# Side-chain changes in a nanobody against a Flavobacterium T9SS sorting domain

A surface that mixes glutamates with aromatic rings poses a chemical problem: a binder must cover the rings without stranding carboxylates away from water and hydrogen-bond partners. This site, formed by strands and loops of a T9SS type A sorting domain-containing protein from Flavobacterium sp., is such a surface. All structures and binding effects described here are computed rather than measured.

Target sequence: LSTNSFMTEALTVSPNPAQTHFTLSGGQAMHYTLYTLTGGWVSEGELTADSRTVSVVGLAPGVYLLALETEGLQQTVKVVVAP

Starting nanobody: EVQLQASGGGLVQAGGSLRLSCAASGRTDSLYRMAWFRQAPGKEREFVTAIYWRSGYTSYTDSVKGRFTISRDNAKNTVYLEMNSLKPEDTAVYYCATALRGGGLSYSSEYSYDYWGQGTQVTVSS

In silico complex, binder last:
Amino acid sequence: LSTNSFMTEALTVSPNPAQTHFTLSGGQAMHYTLYTLTGGWVSEGELTADSRTVSVVGLAPGVYLLALETEGLQQTVKVVVAP
Amino acid sequence: EVQLQASGGGLVQAGGSLRLSCAASGRTDSLYRMAWFRQAPGKEREFVTAIYWRSGYTSYTDSVKGRFTISRDNAKNTVYLEMNSLKPEDTAVYYCATALRGGGLSYSSEYSYDYWGQGTQVTVSS
């Protein structure tokens, strides 16, 4: 039944480590916020079915936290930015 | 701490329009997401709409899509709710709320919001 079409399958971020960008799998619209490990805001935006790439150009190498929010759900994913 | 003041409610006939305002004061440099919730008599408080402070992205519950519009004025630390084509089932106390950070609960959960206004009554007569 399509009424339970809540797409909860695993989201993947690739490439990870990322040098210039990463792309989030899946097609569900969501809001993202990128934070440093210490909680500092880096960037935010919206991912749609057709636009799922986030730039990391200009970010220092290191580990970041990607907070993803959709209707009713949210996840946090680690993203490694490489030199 | 943040204080929220909602205003703009009133009595209107079905099909009419109202504009609600929610002004934030206090530590407003940390606003992340603001939302409107509503509670009709005898019912639980329900999500209506939200706006992300920096990006301007919005989300709406299905029953108000196309009729309600949320917007913000960052300079005034205020969000607005334009309500058009009002129906009797929109009758409720409307509350504004704000979250200071993402990464917690979903935007539609009342528990993801840190500060709440006192609410403003909207009554839609048939």
């Amino acid at each position: 039944l399509s009424t339970n079409s809540f797409m909860t399958e695993a989201l993947t971020v690739s490439p990870n480590p990322a040098q210039t960008h990463f792309t989030l799998s899946g097609g569900q619209a969501m809001h993202y916020t990128l934070y440093t490990l210490t909680g500092g805001w880096v960037s935010e935006g919206e991912l749609t079915a057709d636009s799922r790439t986030v730039s990391v150009v200009g970010l220092a190498p290191g580990v970041y936290l990607l907070a993803l929010e959709t209707e009713g759900l949210q996840q946090t994913v680690k993203v490694v930015v490489a030199p | 701490e943040v204080q929220l003041q909602a205003s703009g409610g009133g009595l209107v006939q079905a099909g009419g329009s109202l504009r609600l305002s929610c002004a934030a004061s206090g530590r407003t440099d940390s606003l992340y997401r603001m939302a409107w919730f509503r509670q009709a008599p005898g019912k639980e408080r329900e999500f209506v709409t939200a706006i992300y402070w920096r990006s301007g992205y919005t989300s709406y519950t299905d029953s108000v899509k196309g009729r309600f519009t949320i917007s913000r004025d960052n300079a005034k630390n205020t969000v607005y709710l334009e309500m058009n084509s009002l129906k009797p089932e929109d009758t409720a106390v409307y509350y504004c709320a704000t979250a200071l950070r993402g990464g917690g609960l979903s935007y539609s959960s009342e528990y993801s919001y840190d500060y709440w206004g006192q609410g403003t009554q909207v009554t839609v007569s048939s």

Numbering is sequential along each chain, without an antibody scheme. Mutations are always in the binder, and each design is built on and compared with the reference, the best design so far.

Initially, the binder's CDR1 and CDR2 loops converge on target Glu69, with CDR2 also reaching His31, Trp41, Glu44 and Glu46. CDR3 extends from target Tyr35 to the loop spanning Thr70 to Leu73.

## Y32L and S106L

Together, Y32L and S106L are predicted to be very harmful. In CDR1, Tyr32 hydrogen bonds to target Thr33 and Glu69, which a leucine side chain cannot do. In CDR3, Ser106 rests against target Gly72 and Leu73. The variant has no reliable placement on the target, and the two effects cannot be separated.

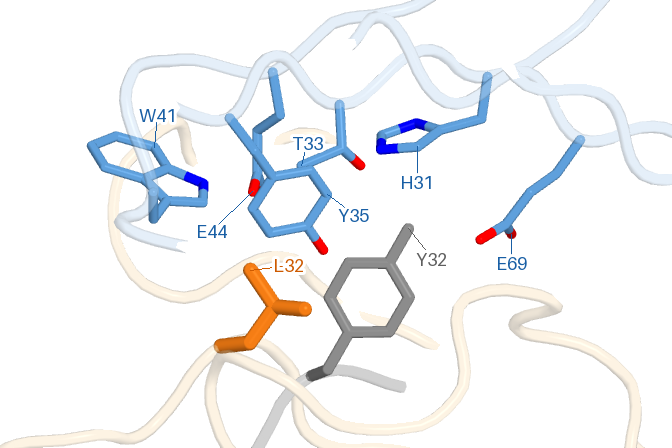
Y32L near target Thr33 and Glu69, with the old side chain gray, the new one orange and target residues blue. Only one of the repeated predictions is pictured each time, with dashes for its possible hydrogen bonds; the text counts only contacts that most of the models share.

## S108D

The calculation disfavors S108D. Ser108 of CDR3 only grazes target Gly72, and the aspartate variant cannot be positioned with confidence. Repulsion from nearby target Glu71 is a possible cause.

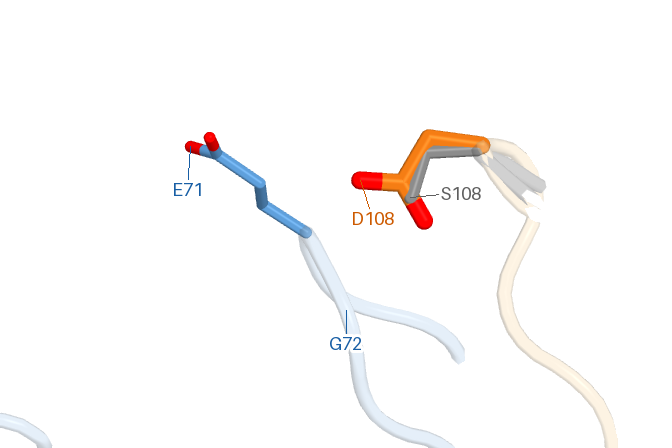
S108D laid onto the earlier design's pose, beside target Glu71 and Gly72.

## S106P

S106P is predicted to stabilize the complex greatly. Proline keeps the serine's packing on target Gly72 and Leu73 and extends it to Gln74. Binder Tyr107 gains a backbone-to-backbone hydrogen bond with target Thr70, binder Ser108 bonds to the backbone of target Glu71, and framework Phe47 packs on that glutamate. Proline restricts backbone rotation, so it may hold CDR3 in a shape that matches the target loop. This design becomes the reference.

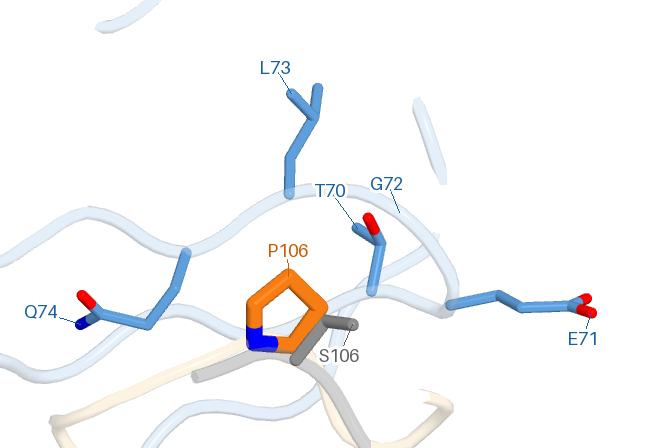
S106P beside the target segment from Thr70 to Gln74.

## L105K and S108K

With L105K and S108K, predicted affinity decreases sharply. In CDR3, Leu105 only skims target Gln74, whereas Ser108 packs on target Glu71 and bonds to its backbone. No dependable pose emerges with the lysines, so added positive charge is evidently not enough to suit this acidic surface.

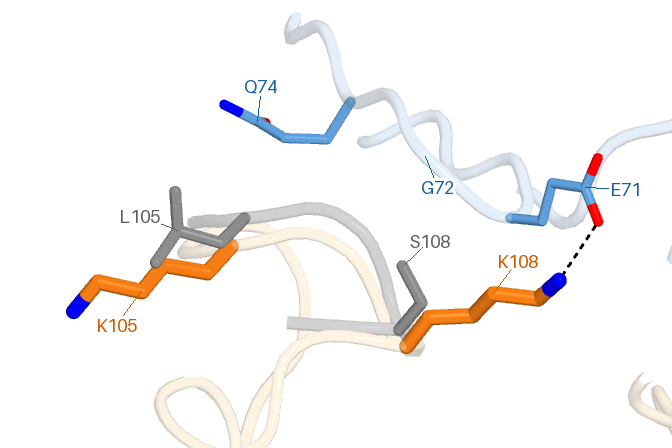
S108K and L105K with target Glu71, Gly72 and Gln74.

## R54A and G102F

The design carrying R54A and G102F is predicted to bind worse. In CDR2, Ala54 still touches target Glu44 but gives up the arginine's salt bridge to it and its packing on Trp41. In CDR3, Phe102 packs on target Tyr35, Ala67, Glu69 and Gln74, but the glycine's backbone hydrogen bond to Tyr35 disappears. The pose shifts, bringing binder Tyr57 to target Ala29 and taking binder Phe47 off target Glu71. The new packing apparently does not repay these losses.

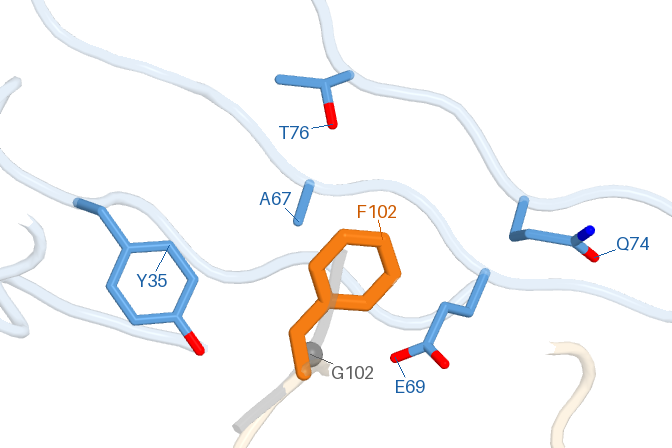
G102F among target Tyr35, Ala67, Glu69 and Gln74.

## Y52F and R101L

Combining Y52F with R101L is predicted to destabilize the complex. In CDR2, Phe52 still packs on target His31 and Glu69 but lacks the hydroxyl that bonds to the carboxylate. In CDR3, Leu101 makes no lasting contact, whereas arginine lies against target Tyr35. The backbone bond from binder Tyr107 to target Thr70 also goes. Either mutation could be responsible.

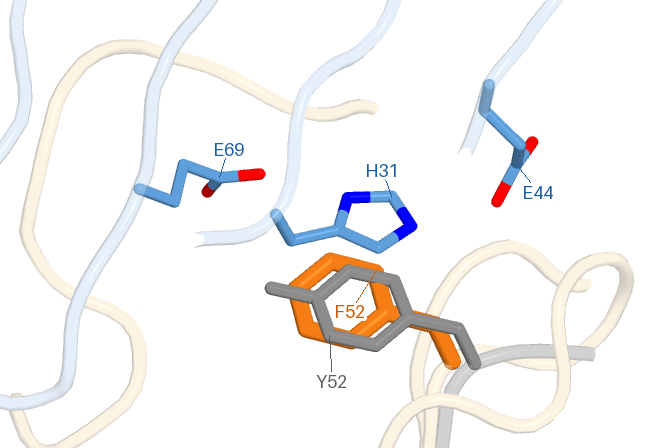
Y52F with target His31, Glu44 and Glu69.

## L105Y and S108G

L105Y with S108G is strongly favored by the calculation. Tyr105 is peripheral, like the leucine, and just brushes target Glu69 and Gln74. Gly108 trades the serine's contacts with target Glu71 for a backbone-to-backbone hydrogen bond. Framework Thr61 also bonds to that glutamate, and the backbone of binder Gly104 to target Gln74. Removing a side chain may let the chains approach more closely, although neither mutation is tested alone. Both enter the reference.

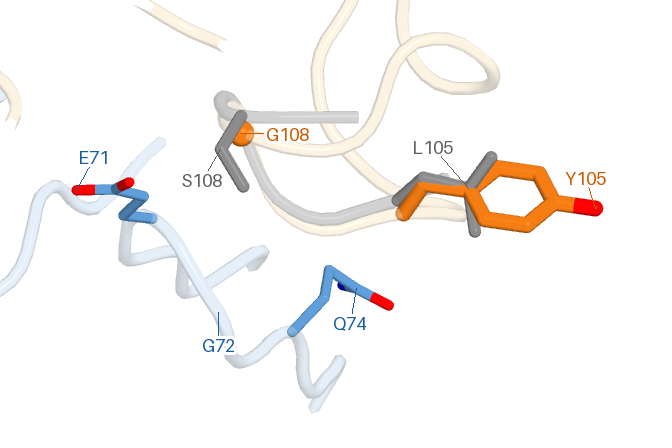
S108G and L105Y near target Glu71, Gly72 and Gln74.

## G104Q

G104Q is predicted to be harmless, with essentially no change. This CDR3 position loses its backbone hydrogen bond to target Gln74, but neighboring binder Gly103 forms backbone bonds to target Glu69 and Gln74. These may offset both that loss and the lost packing of binder Tyr52 and Arg101. The reference keeps Gly104.

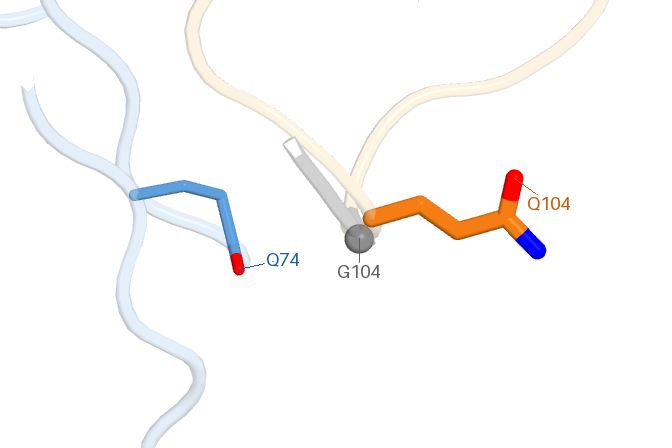
G104Q beside target Gln74.

## Y107R and G108K

Predicted affinity decreases steeply with Y107R and G108K. In the reference, Tyr107 of CDR3 packs along target Glu69, Thr70 and Glu71, and both mutated positions hydrogen bond to the target backbone. The variant's placement is uncertain. Long, flexible cations may disturb this close fit despite their complementary charge.

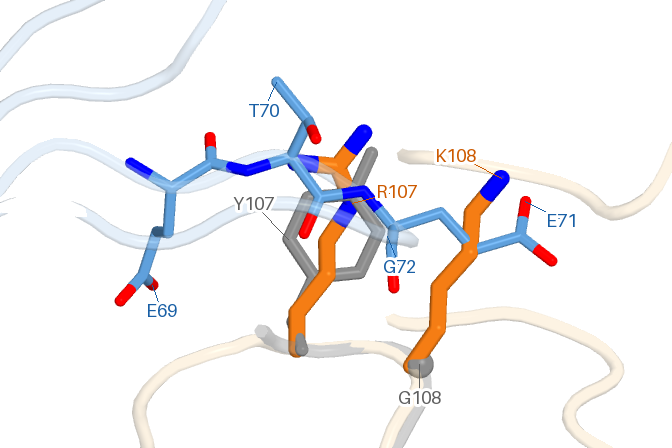
Y107R and G108K laid onto the earlier design's pose, along target Glu69 to Gly72.

## Y57R and Y107K

The pair Y57R and Y107K is predicted to bind far worse. It removes the CDR2 ring lying on target Glu46 and the CDR3 ring covering target Glu69 to Glu71, and no credible pose results. The flat packing surface of one or both tyrosines may matter more than an opposite charge.

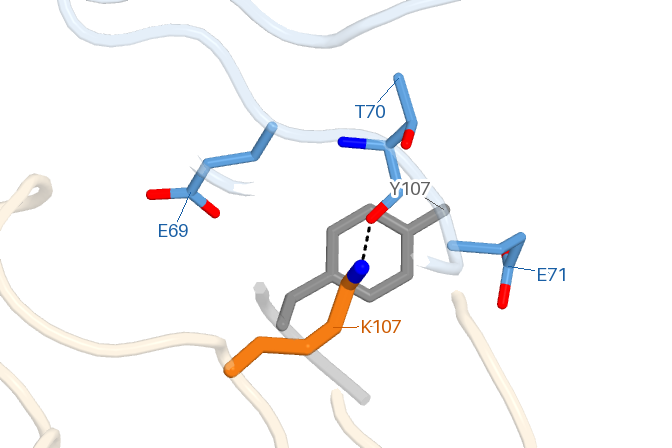
Y107K with target Glu69, Thr70 and Glu71.

## G108Q

G108Q alone is predicted to be very harmful. Glutamine packs on target Glu71 and bonds to the backbone of Gly72, but the glycine's backbone pairing with Glu71 is lost. Framework Phe47 and Thr61 both leave that glutamate, and binder Gly104 loses its bond to target Gln74. A long side chain here seems to hold the target loop away from the nanobody body.

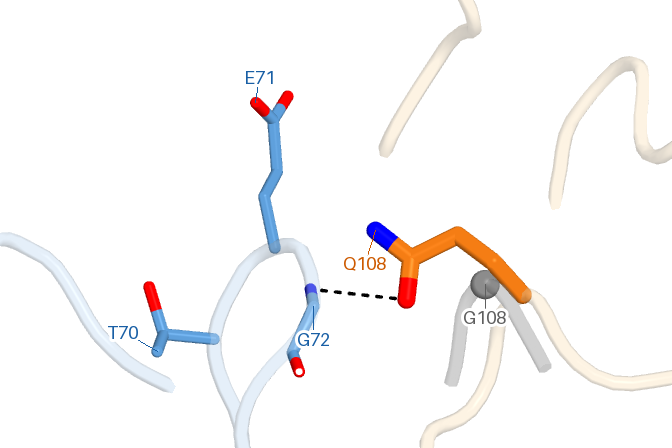
G108Q beside target Thr70, Glu71 and Gly72.

## Y105H and P106L

The calculation strongly disfavors Y105H with P106L, and the complex has no well-defined arrangement. Tyr105 has little contact to lose, whereas Pro106 packs on target Gly72, Leu73 and Gln74. Leucine is also nonpolar but lacks proline's backbone constraint. Given the earlier effect of S106P, position 106 is the likelier cause, though the histidine may contribute.

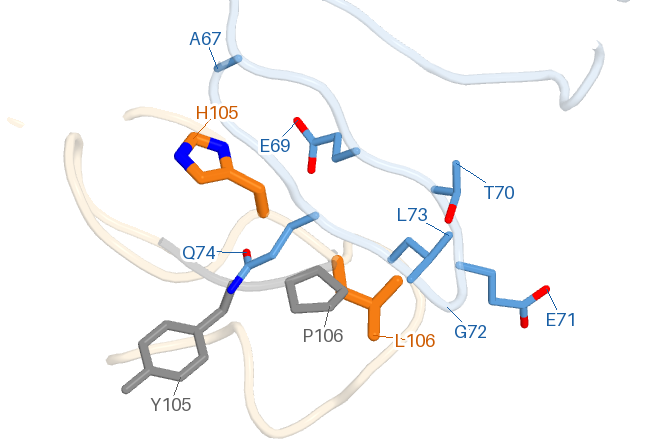
P106L and Y105H near target Glu69 to Gln74.

## Y52L and G103L

Y52L and G103L are together predicted to destabilize the complex severely. Leu52 has neither the ring that packs on target His31 nor the hydroxyl that bonds to Glu69. Gly103 lies lightly over target Ala67, Glu69, Gln74 and Thr76, where leucine might not fit. Without a trustworthy pose, both explanations remain tentative.

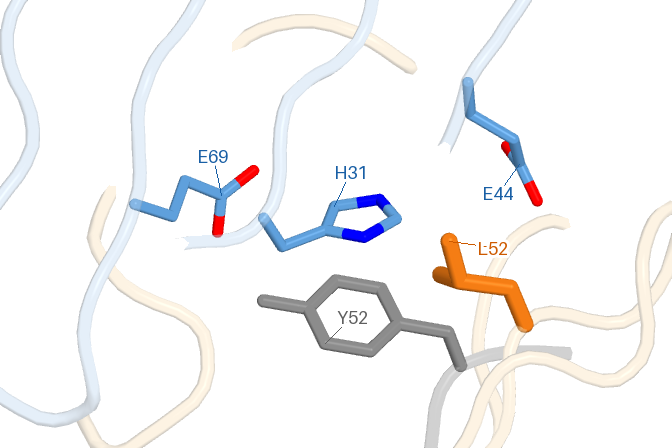
Y52L with target His31, Glu44 and Glu69.

## Y32R and G108S

With Y32R and G108S, the nanobody is predicted to bind much worse. Arg32 keeps a hydrogen bond to target Thr33, adds one to Tyr35 and forms a salt bridge with Glu69, but loses the tyrosine's packing on Thr33. Ser108 still contacts target Glu71, though without backbone-to-backbone pairing. Binder Thr61 loses its bond to Glu71, and binder Tyr52 and Arg101 lose packing on target Glu69 and Tyr35, respectively. A new salt bridge thus need not mean a better interface.

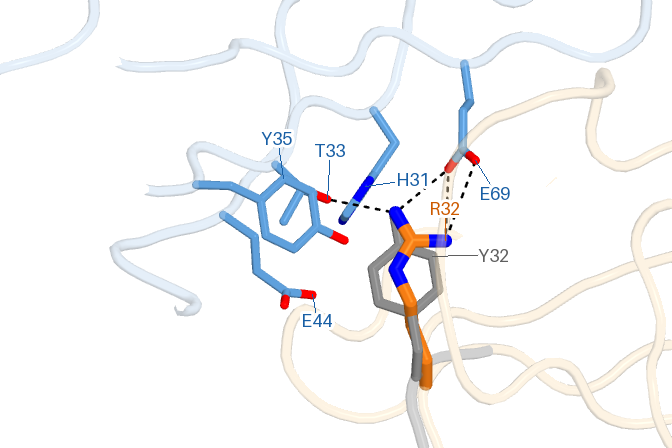
Y32R among target Thr33, Tyr35 and Glu69.

## S55K and G102A

S55K with G102A is predicted to be helpful. In CDR2, Ser55 makes only glancing contact with target His31 and Glu44, while lysine packs on Trp41 and Glu44. Its long chain plausibly suits the ring and its charge the acidic surroundings, although no salt bridge appears. Ala102 adds packing on target Tyr35 and, unlike the earlier phenylalanine, preserves the backbone hydrogen bond to it. The bond to target Gln74 passes from binder Gly104 to Gly103. Both mutations join the reference, with their separate contributions unresolved.

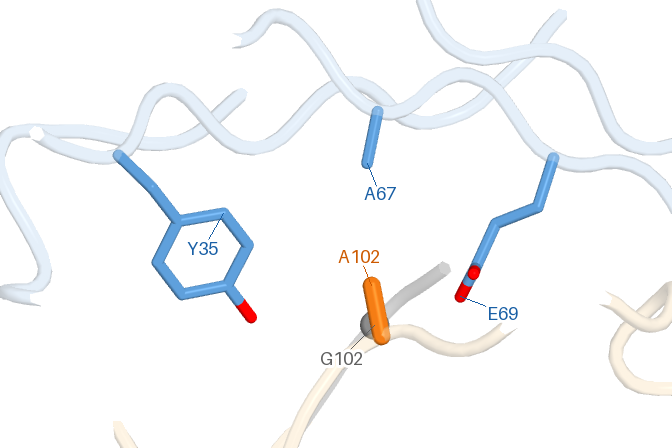
G102A near target Tyr35, Ala67 and Glu69.

## R54F and Y107F

Predicted affinity decreases greatly with R54F and Y107F. The first removes a cation that packs on target Trp41, close to Glu44. The second keeps the ring used to cover target Glu69 to Glu71 but deletes its hydroxyl. Either loss of polarity could matter on an acidic surface, but the variant's position is too uncertain to tell.

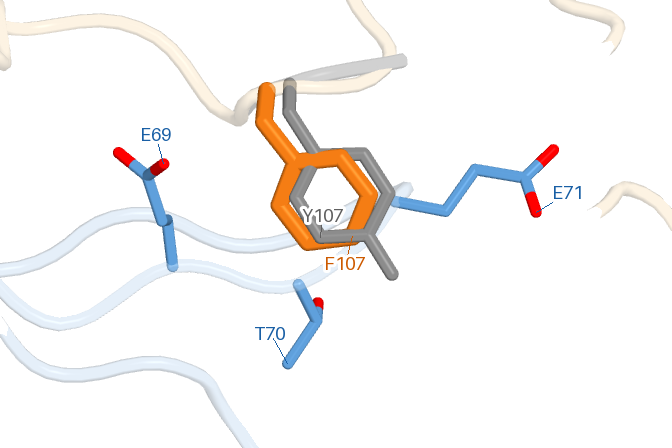
Y107F laid onto the earlier design's pose, beside target Glu69, Thr70 and Glu71.

## Y32L and G108K

Y32L combined with G108K is strongly disfavored by the calculation. Leu32 makes only faint contact with target Thr33, Glu44 and Glu69, and the tyrosine's hydrogen bonds are gone. Lys108 packs on target Glu71 and retains the backbone pairing, yet binder Phe47 and Thr61 leave that glutamate, as they do with glutamine. Binder Lys55 also leaves target Trp41. A salt bridge from binder Arg54 to target Glu44 apparently cannot compensate.

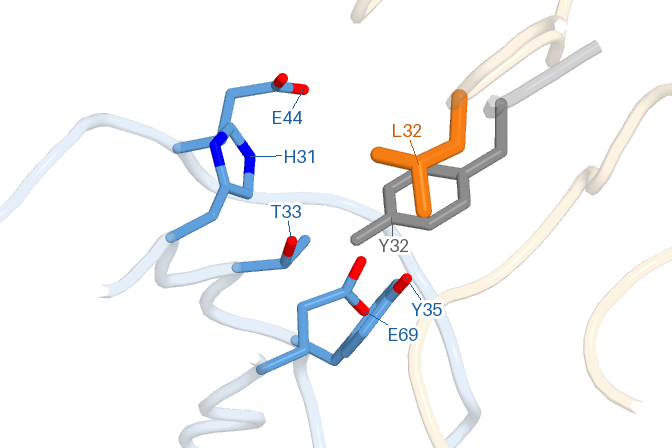
Y32L near target Thr33, Glu44 and Glu69.

## The final design

The best design carries S55K, G102A, L105Y, S106P and S108G. It is predicted to bind far better than the starting nanobody, and its interface is modelled with confidence.

Final sequence: EVQLQASGGGLVQAGGSLRLSCAASGRTDSLYRMAWFRQAPGKEREFVTAIYWRKGYTSYTDSVKGRFTISRDNAKNTVYLEMNSLKPEDTAVYYCATALRAGGYPYGSEYSYDYWGQGTQVTVSS

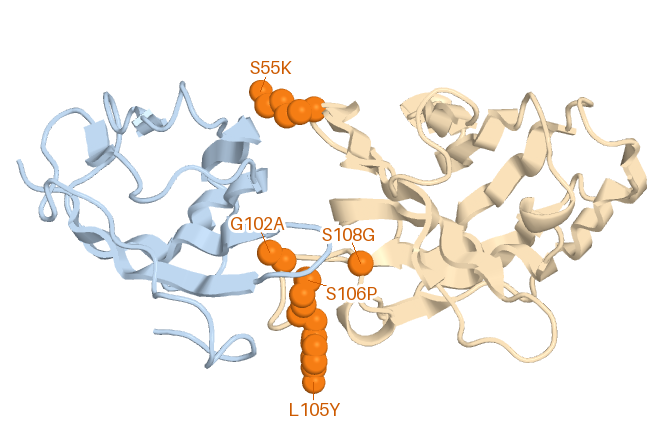
The final complex, with the target pale blue, the binder pale orange and side chains that differ from the start as orange spheres.

## What the predictions favor

The predictions favor a close fit between CDR3 and the target segment from Thr70 to Gln74. In the binder, this means a rigid proline at 106, a tyrosine at 107 for packing and hydrogen bonding, and a glycine at 108, which appears to leave room for framework Phe47 and Thr61 to reach target Glu71.

Target Glu69 is the polar center of the site, served by binder Tyr32 and Tyr52 through hydrogen bonds and Arg33 through a salt bridge. The target's rings suit long basic side chains, with binder Arg54 and Lys55 on Trp41 and Arg101 on Tyr35, while binder Tyr57 covers target His31 to Glu46. Small residues at binder positions 102 and 103 accompany backbone bonds to target Tyr35 and Gln74. Position 104 tolerates glutamine, and the retained Tyr105 contributes little direct contact.

The calculations argue against long or acidic side chains at 108 and against adding cations simply because the target is acidic. They also disfavor every design that replaces an interface tyrosine or puts bulk at 102 or 103, although those changes all come in pairs, leaving the individual preferences less certain.